Student: The target is glutaredoxin from an unclassified Mesorhizobium: MRKIEIYGRQGCTPCANAKKFCAEHGFNFVYRDVIEDPQARAEMLARNPKATTVPQIFIGDTLVGGYAELSGRPLNELQQMIGE

The starting nanobody, numbered sequentially, is: QVQLVESGGGLVQAGGSLRLSCAASGRTLSDSFVGWFRQAPGKEREFVAAIIYSSGSTYYADSVKGRFTISRDNAKNTVYLQMNSLKPEDTAVYYCAADKRTYYSSDPSKLFYYWGQGTQVTVSS

The two are predicted to dock like this:
Amino acid sequence: MRKIEIYGRQGCTPCANAKKFCAEHGFNFVYRDVIEDPQARAEMLARNPKATTVPQIFIGDTLVGGYAELSGRPLNELQQMIGE
Amino acid sequence: QVQLVESGGGLVQAGGSLRLSCAASGRTLSDSFVGWFRQAPGKEREFVAAIIYSSGSTYYADSVKGRFTISRDNAKNTVYLQMNSLKPEDTAVYYCAADKRTYYSSDPSKLFYYWGQGTQVTVSS
Repeated sequence: MRKIEIYGRQGCTPCANAKKFCAEHGFNFVYRDVIEDPQARAEMLARNPKATTVPQIFIGDTLVGGYAELSGRPLNELQQMIGE
Repeated sequence: QVQLVESGGGLVQAGGSLRLSCAASGRTLSDSFVGWFRQAPGKEREFVAAIIYSSGSTYYADSVKGRFTISRDNAKNTVYLQMNSLKPEDTAVYYCAADKRTYYSSDPSKLFYYWGQGTQVTVSS
């Protein structure tokens, strides 16, 4: 079973929306603050070298994108990516 | 008021090596992220490698893993990028960048505050 990882920051509305989306659908997630945690920032950039915005959302090793990409994907596809 | 100065760029044949240096002046950056980025003509800037000052942990973009090594000399306040097995697609201006631990900005794309002027790396086939 793969986890959802959300790289984000405080004061980021789409980051908050991504967390809310996961909570509302019962999806377990890990939230990493890229301003307060330099390691999280380095990991995010290593995983997506062209990232210029937050959130950056991964399911396992697969980049989903930002909030729009997460929330716009059919729920059954998200469940298949998580492997539940 | 940190100044970053890159050096060590140049022209090198494919398969060759270069070592880039990023010397920091001003203040010591503890618990900071220092990284290398590159930008080829007509392309967006992209992450290459980073080192976390406090832990010494290193991170690399997939395109350079196994070929590039980032390291730091704390006494010289300098970060190095050893580039081996260079390919023509590594041709770019290489920038070092450092984190400012606190931002007052609504723009998430401003994750790095301090940037160097860049050093050109050209890899010929």

Tutor: All structures and binding outcomes here are computed, and none has been measured.

Student: Does F112K give stronger binding than the starting design?

Tutor: Yes, much stronger binding is predicted. In CDR3, F112 packs against target R41 and L45, whereas lysine only grazes R41. However, binder P108 now meets target G11, and binder S109 and L111 form backbone hydrogen bonds with target V54 and T52. Losing the ring may let the loop settle closer. This mutant becomes the baseline.

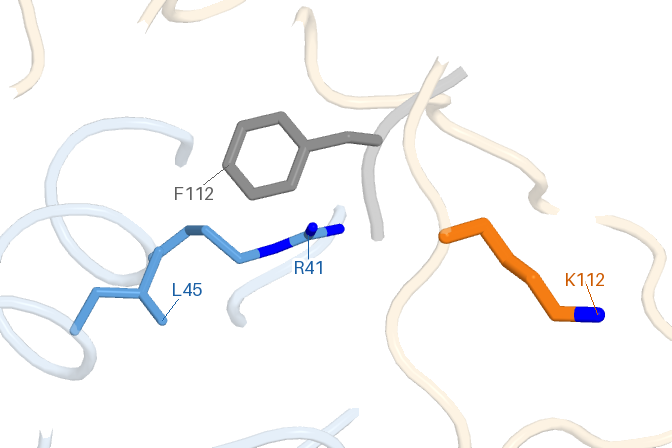
F112K beside target R41 and L45, with the old side chain gray, the new one orange and target residues blue. The close-ups each come from a single predicted structure, whose polar contacts are dashed; the discussion ignores those that don't recur across predictions.

Student: What does D99P do to complex formation?

Tutor: It is predicted to be strongly disfavoured. D99, in CDR3, rests against target R41, and with proline no reliable pose emerges. Proline restricts the backbone, which this version of the loop may not accommodate.

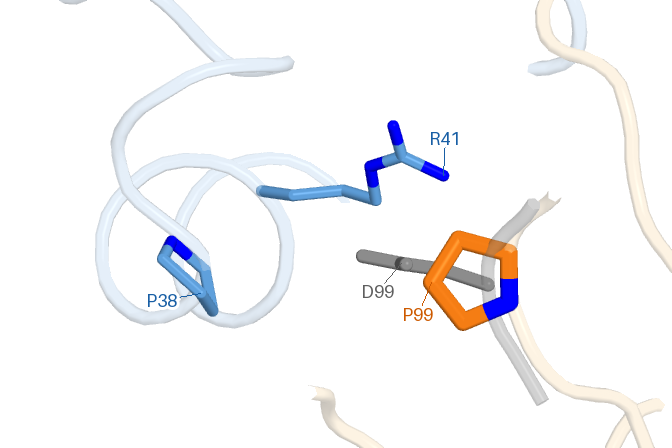
D99P with target P38 and R41.

Student: Tell me whether K100V raises binding.

Tutor: It doesn't; predicted binding falls sharply. Neither side chain holds a steady target contact. Elsewhere, contacts shuffle: binder F33 loses target R41, for instance, while binder Y113 gains target L45. An indirect effect on CDR3's shape is plausible.

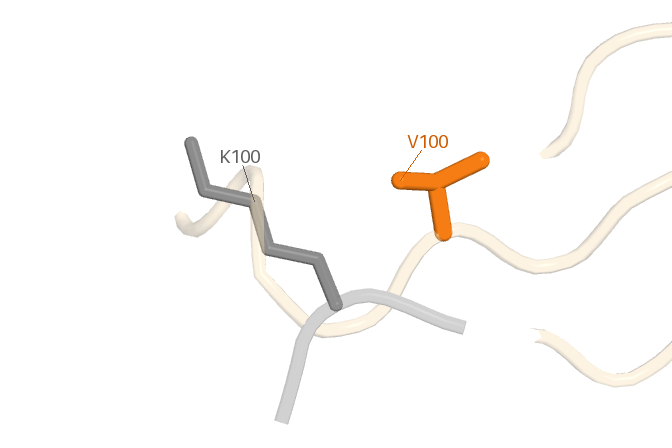
K100V, with no target residue close enough to draw.

Student: I'm worried L111I might wreck binding. Should I be?

Tutor: Yes, binding is predicted to worsen greatly, with no dependable pose. L111 nestles among target R41, M44, T52 and T53 and hydrogen-bonds to T52 backbone to backbone. Isoleucine is equally greasy but branches nearer the backbone, so shape probably matters here.

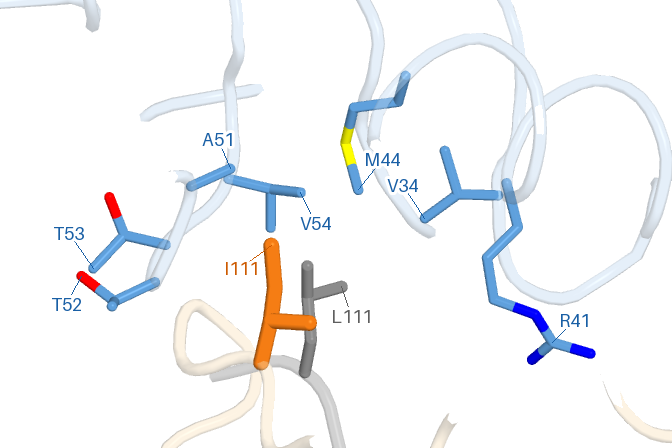
L111I among target residues including R41, M44, T52 and T53.

Student: Does K110T bind more strongly than the baseline?

Tutor: No, predicted binding roughly matches it. Lysine and threonine both just brush target T52 and T53, and binder L111 adds a contact with target V54. The positive charge seems dispensable, but the baseline keeps K110.

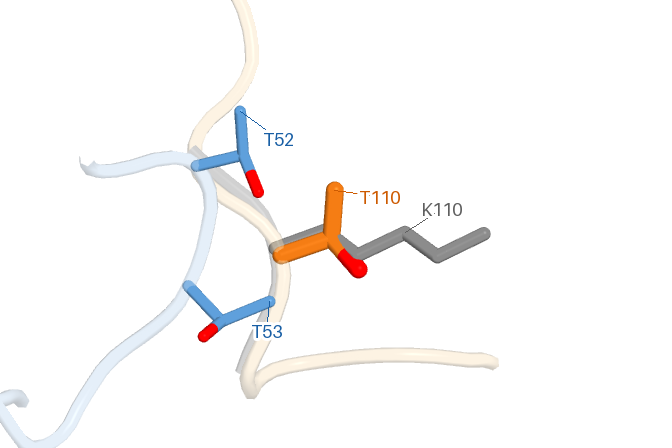
K110T beside target T52 and T53.

Student: Predict how K100V+S109L affects complex formation.

Tutor: It should be strongly disfavoured. Binder L109 keeps serine's backbone bond to target V54 and adds packing on target C12 and P14. Position 100 still makes no steady contact, and framework F47 loses its backbone bond to target P49. K100V does badly alone, so leucine need not be at fault.

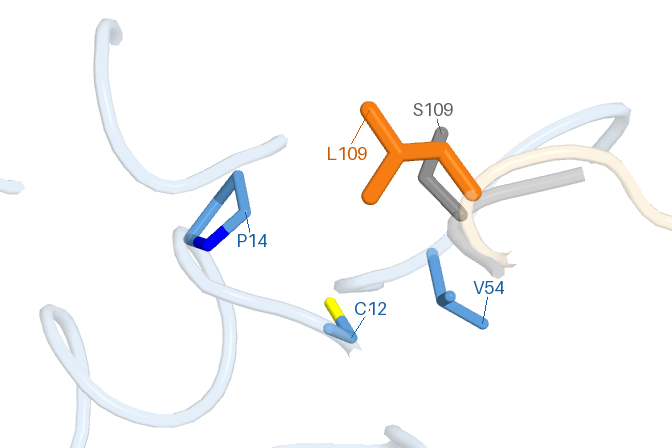
S109L with target C12, P14 and V54.

Student: Does S105T raise binding?

Tutor: It doesn't; it lowers predicted binding a great deal. Serine's faint touch on target R9 disappears, as does framework E46's contact with target P49. Those small losses don't readily explain so large a drop.

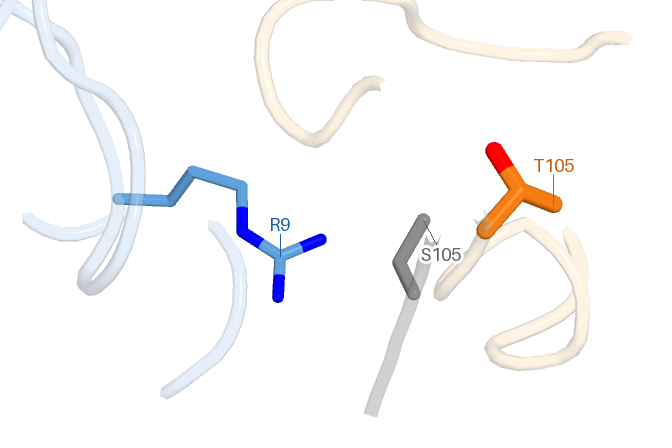
S105T near target R9.

Student: Should I worry about Y104D+S109L?

Tutor: No, it should enhance binding. Binder position 104 has no steady contact before or after. L109 again lies against target C12 and P14, a nonpolar patch suited to leucine, and keeps the backbone bond to target V54. Binder R101 gains target I35, while binder P108 loses target R9 and G11. Neither mutation is tested alone, so the credit goes to the pair, and both enter the baseline.

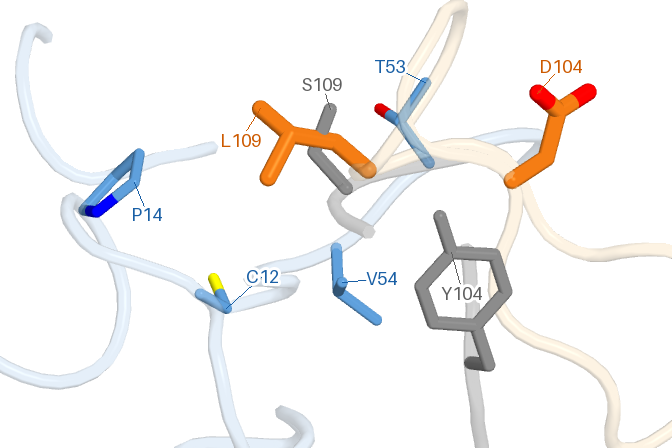
Y104D+S109L with target C12, P14, T53 and V54.

Student: Does K100V strengthen binding on this baseline?

Tutor: No, predicted binding weakens sharply again. K100 now grazes target R41, and valine loses that touch. Binder E46 and Y59 also lose packing on target P49 and Q39, respectively. Perhaps valine's branching distorts the loop.

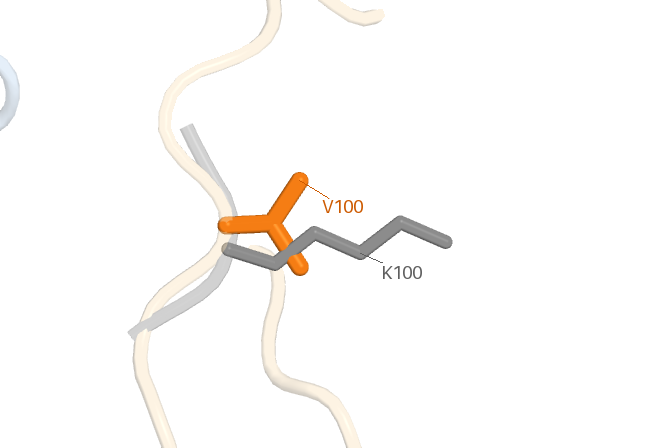
K100V, with no target residue within drawing range.

Student: What is the outlook for the complex with L109W?

Tutor: Its formation is predicted to be heavily disfavoured. Tryptophan keeps target P14 and the backbone bond to V54, and packs on V54 too, but gives up C12. Binder D99 gains a salt bridge to target R41, yet binder F37 and Y59 lose packing on the target's helix. The large ring may push the nanobody out of alignment.

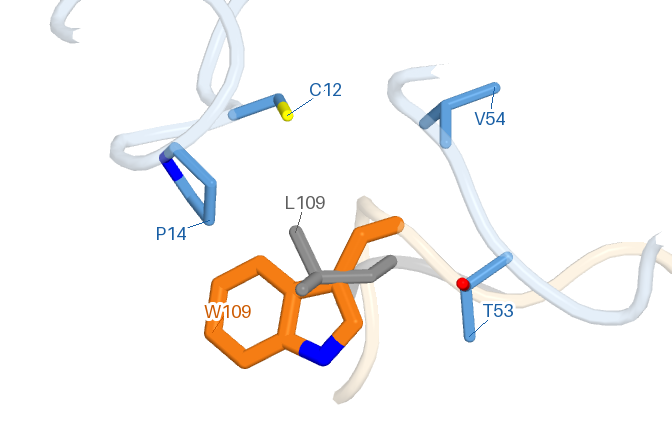
L109W with target C12, P14, T53 and V54.

Student: Say whether T102G raises binding.

Tutor: It doesn't; the predicted drop is large. Only a light touch on target R9 is lost, which explains little. Glycine may leave CDR3 too flexible.

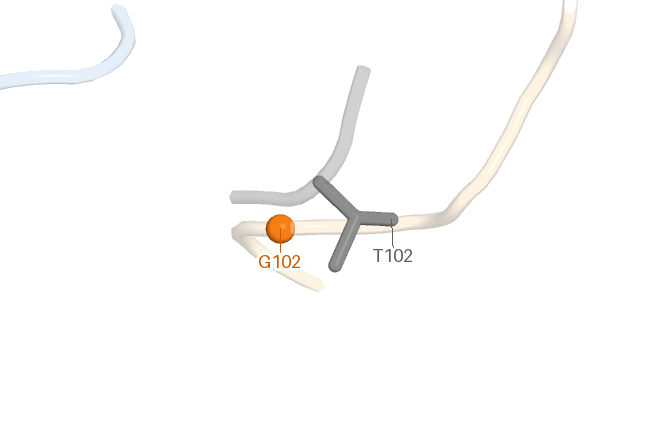
T102G, with no target residue near enough to show.

Student: Could K110I wreck binding?

Tutor: Yes, binding is predicted to be far worse. Lysine skims target T52 and T53, isoleucine only T52, and binder E46, I52 and R101 each lose a contact. Since threonine is tolerated on an earlier baseline, neither lost charge nor branching seems a sufficient reason. This peripheral position may prefer a polar side chain.

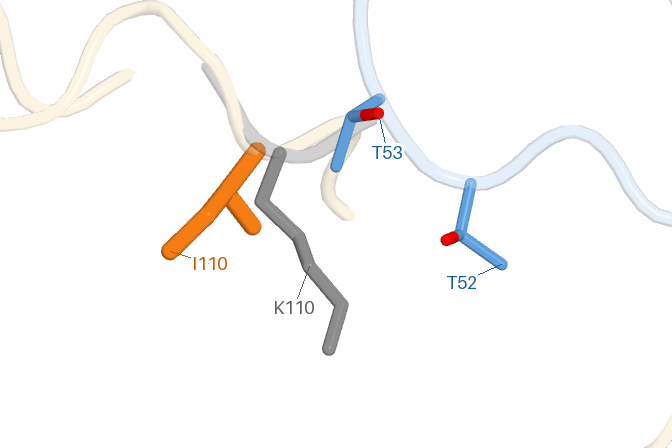
K110I beside target T52 and T53.

Student: Does D99P bring stronger binding than the present baseline?

Tutor: Yes, stronger binding is predicted this time. Proline packs on target R41 as aspartate does. Next door, binder K100 gains a backbone hydrogen bond to R41, and binder R101 gains a hydrogen bond to the backbone of target I35 and a salt bridge with target E36. Binder F33 and I52 each shed a contact. With Y104D+S109L present, proline's rigidity may hold a useful loop shape. D99P joins the baseline.

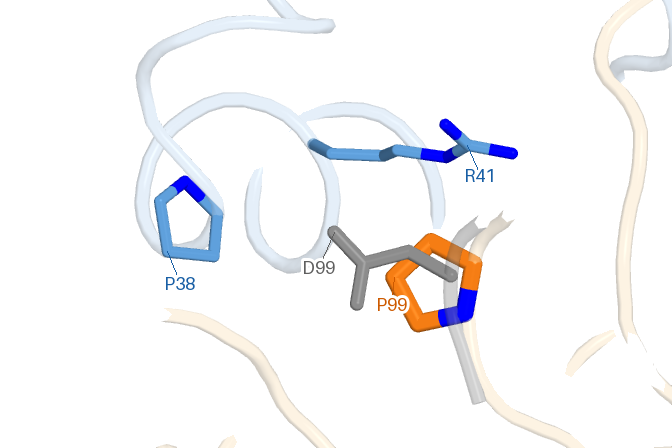
D99P near target P38 and R41.

Student: Predict the effect of Y59G on complex formation.

Tutor: It is expected to be disfavoured. In CDR2, Y59 lies across target Q39, A42 and E43 and hydrogen-bonds to Q39. Glycine supplies none of this, which probably accounts for the decline.

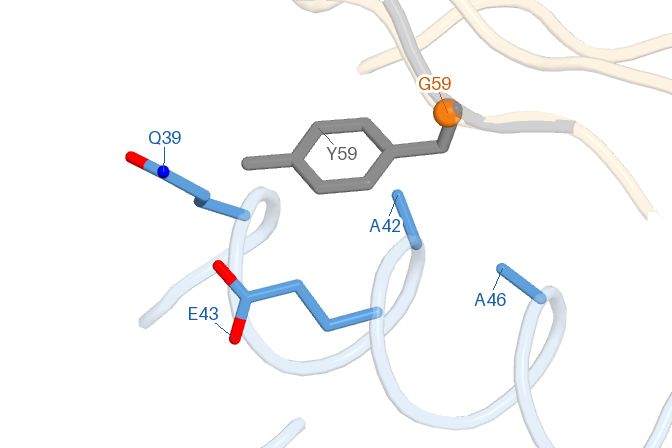
Y59G facing target Q39, A42, E43 and A46.

Student: And does Y59I raise binding?

Tutor: It doesn't; it lowers predicted binding steeply. Isoleucine keeps target A42 and E43 but loses Q39, and framework contacts with target L45 and P49 slip. Both replacements suggest that tyrosine's reach and hydroxyl matter, though the contacts leave it unclear why isoleucine fares worse than glycine.

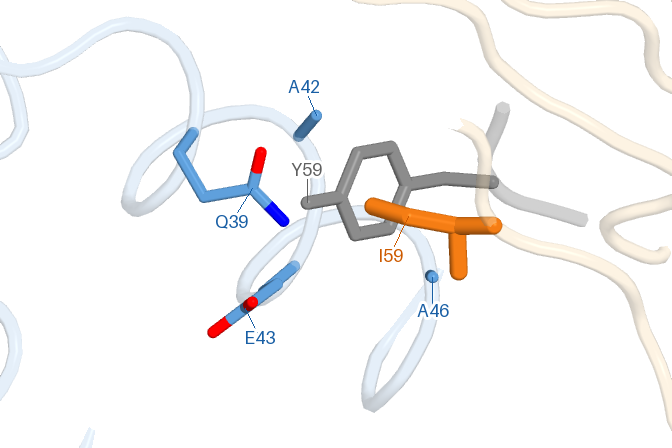
Y59I facing target Q39, A42, E43 and A46.

Student: I'm uneasy about F33R+K112R. Should I be?

Tutor: Yes, binding is predicted to worsen greatly, and no trustworthy pose remains. In the baseline, CDR1's F33 packs on target P38, R41 and A42, and binder K112 makes a backbone hydrogen bond to R41. Arginines might crowd or repel the positive R41, but neither mutation can be singled out.

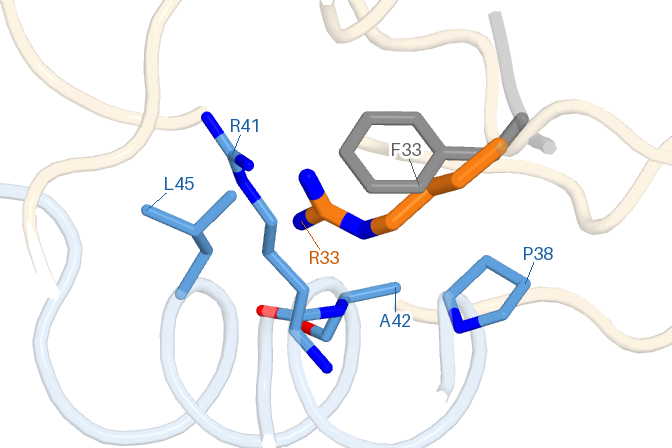
F33R, laid onto the earlier design's pose, with target P38, R41, A42 and L45.

Student: Which design comes out best overall?

Tutor: The one with D99P+Y104D+S109L+F112K, predicted to bind far better than the start, with a confidently modelled interface: QVQLVESGGGLVQAGGSLRLSCAASGRTLSDSFVGWFRQAPGKEREFVAAIIYSSGSTYYADSVKGRFTISRDNAKNTVYLQMNSLKPEDTAVYYCAAPKRTYDSSDPLKLKYYWGQGTQVTVSS

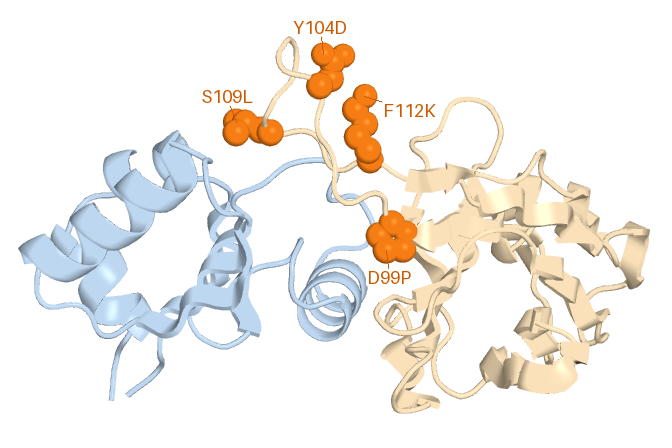
The final complex, with the target pale blue, the binder pale orange and the side chains that differ from the start as orange spheres.

Student: So what does this target want from a binder?

Tutor: The predictions favour aromatic cover along the target's helix from P38 to A46: binder F33, F37 and F47, plus Y59 with its hydrogen bond to target Q39. Binder F47 also bonds to the backbone of target P49.

In CDR3, they favour leucines at 109 and 111, packing on target C12 and P14 and around target M44, with backbone bonds to target V54 and T52. Lysine is preferred over phenylalanine at binder 112, and a polar residue at 110. Proline at 99 helps only with Y104D+S109L in place, where binder R101 then pairs with target E36.

They argue against tryptophan at binder 109, isoleucine at 110 or 111, replacing Y59 with glycine or isoleucine, and paired arginines at 33 and 112. They also favour keeping binder K100, T102 and S105, which seem to matter despite their slight contact with the target.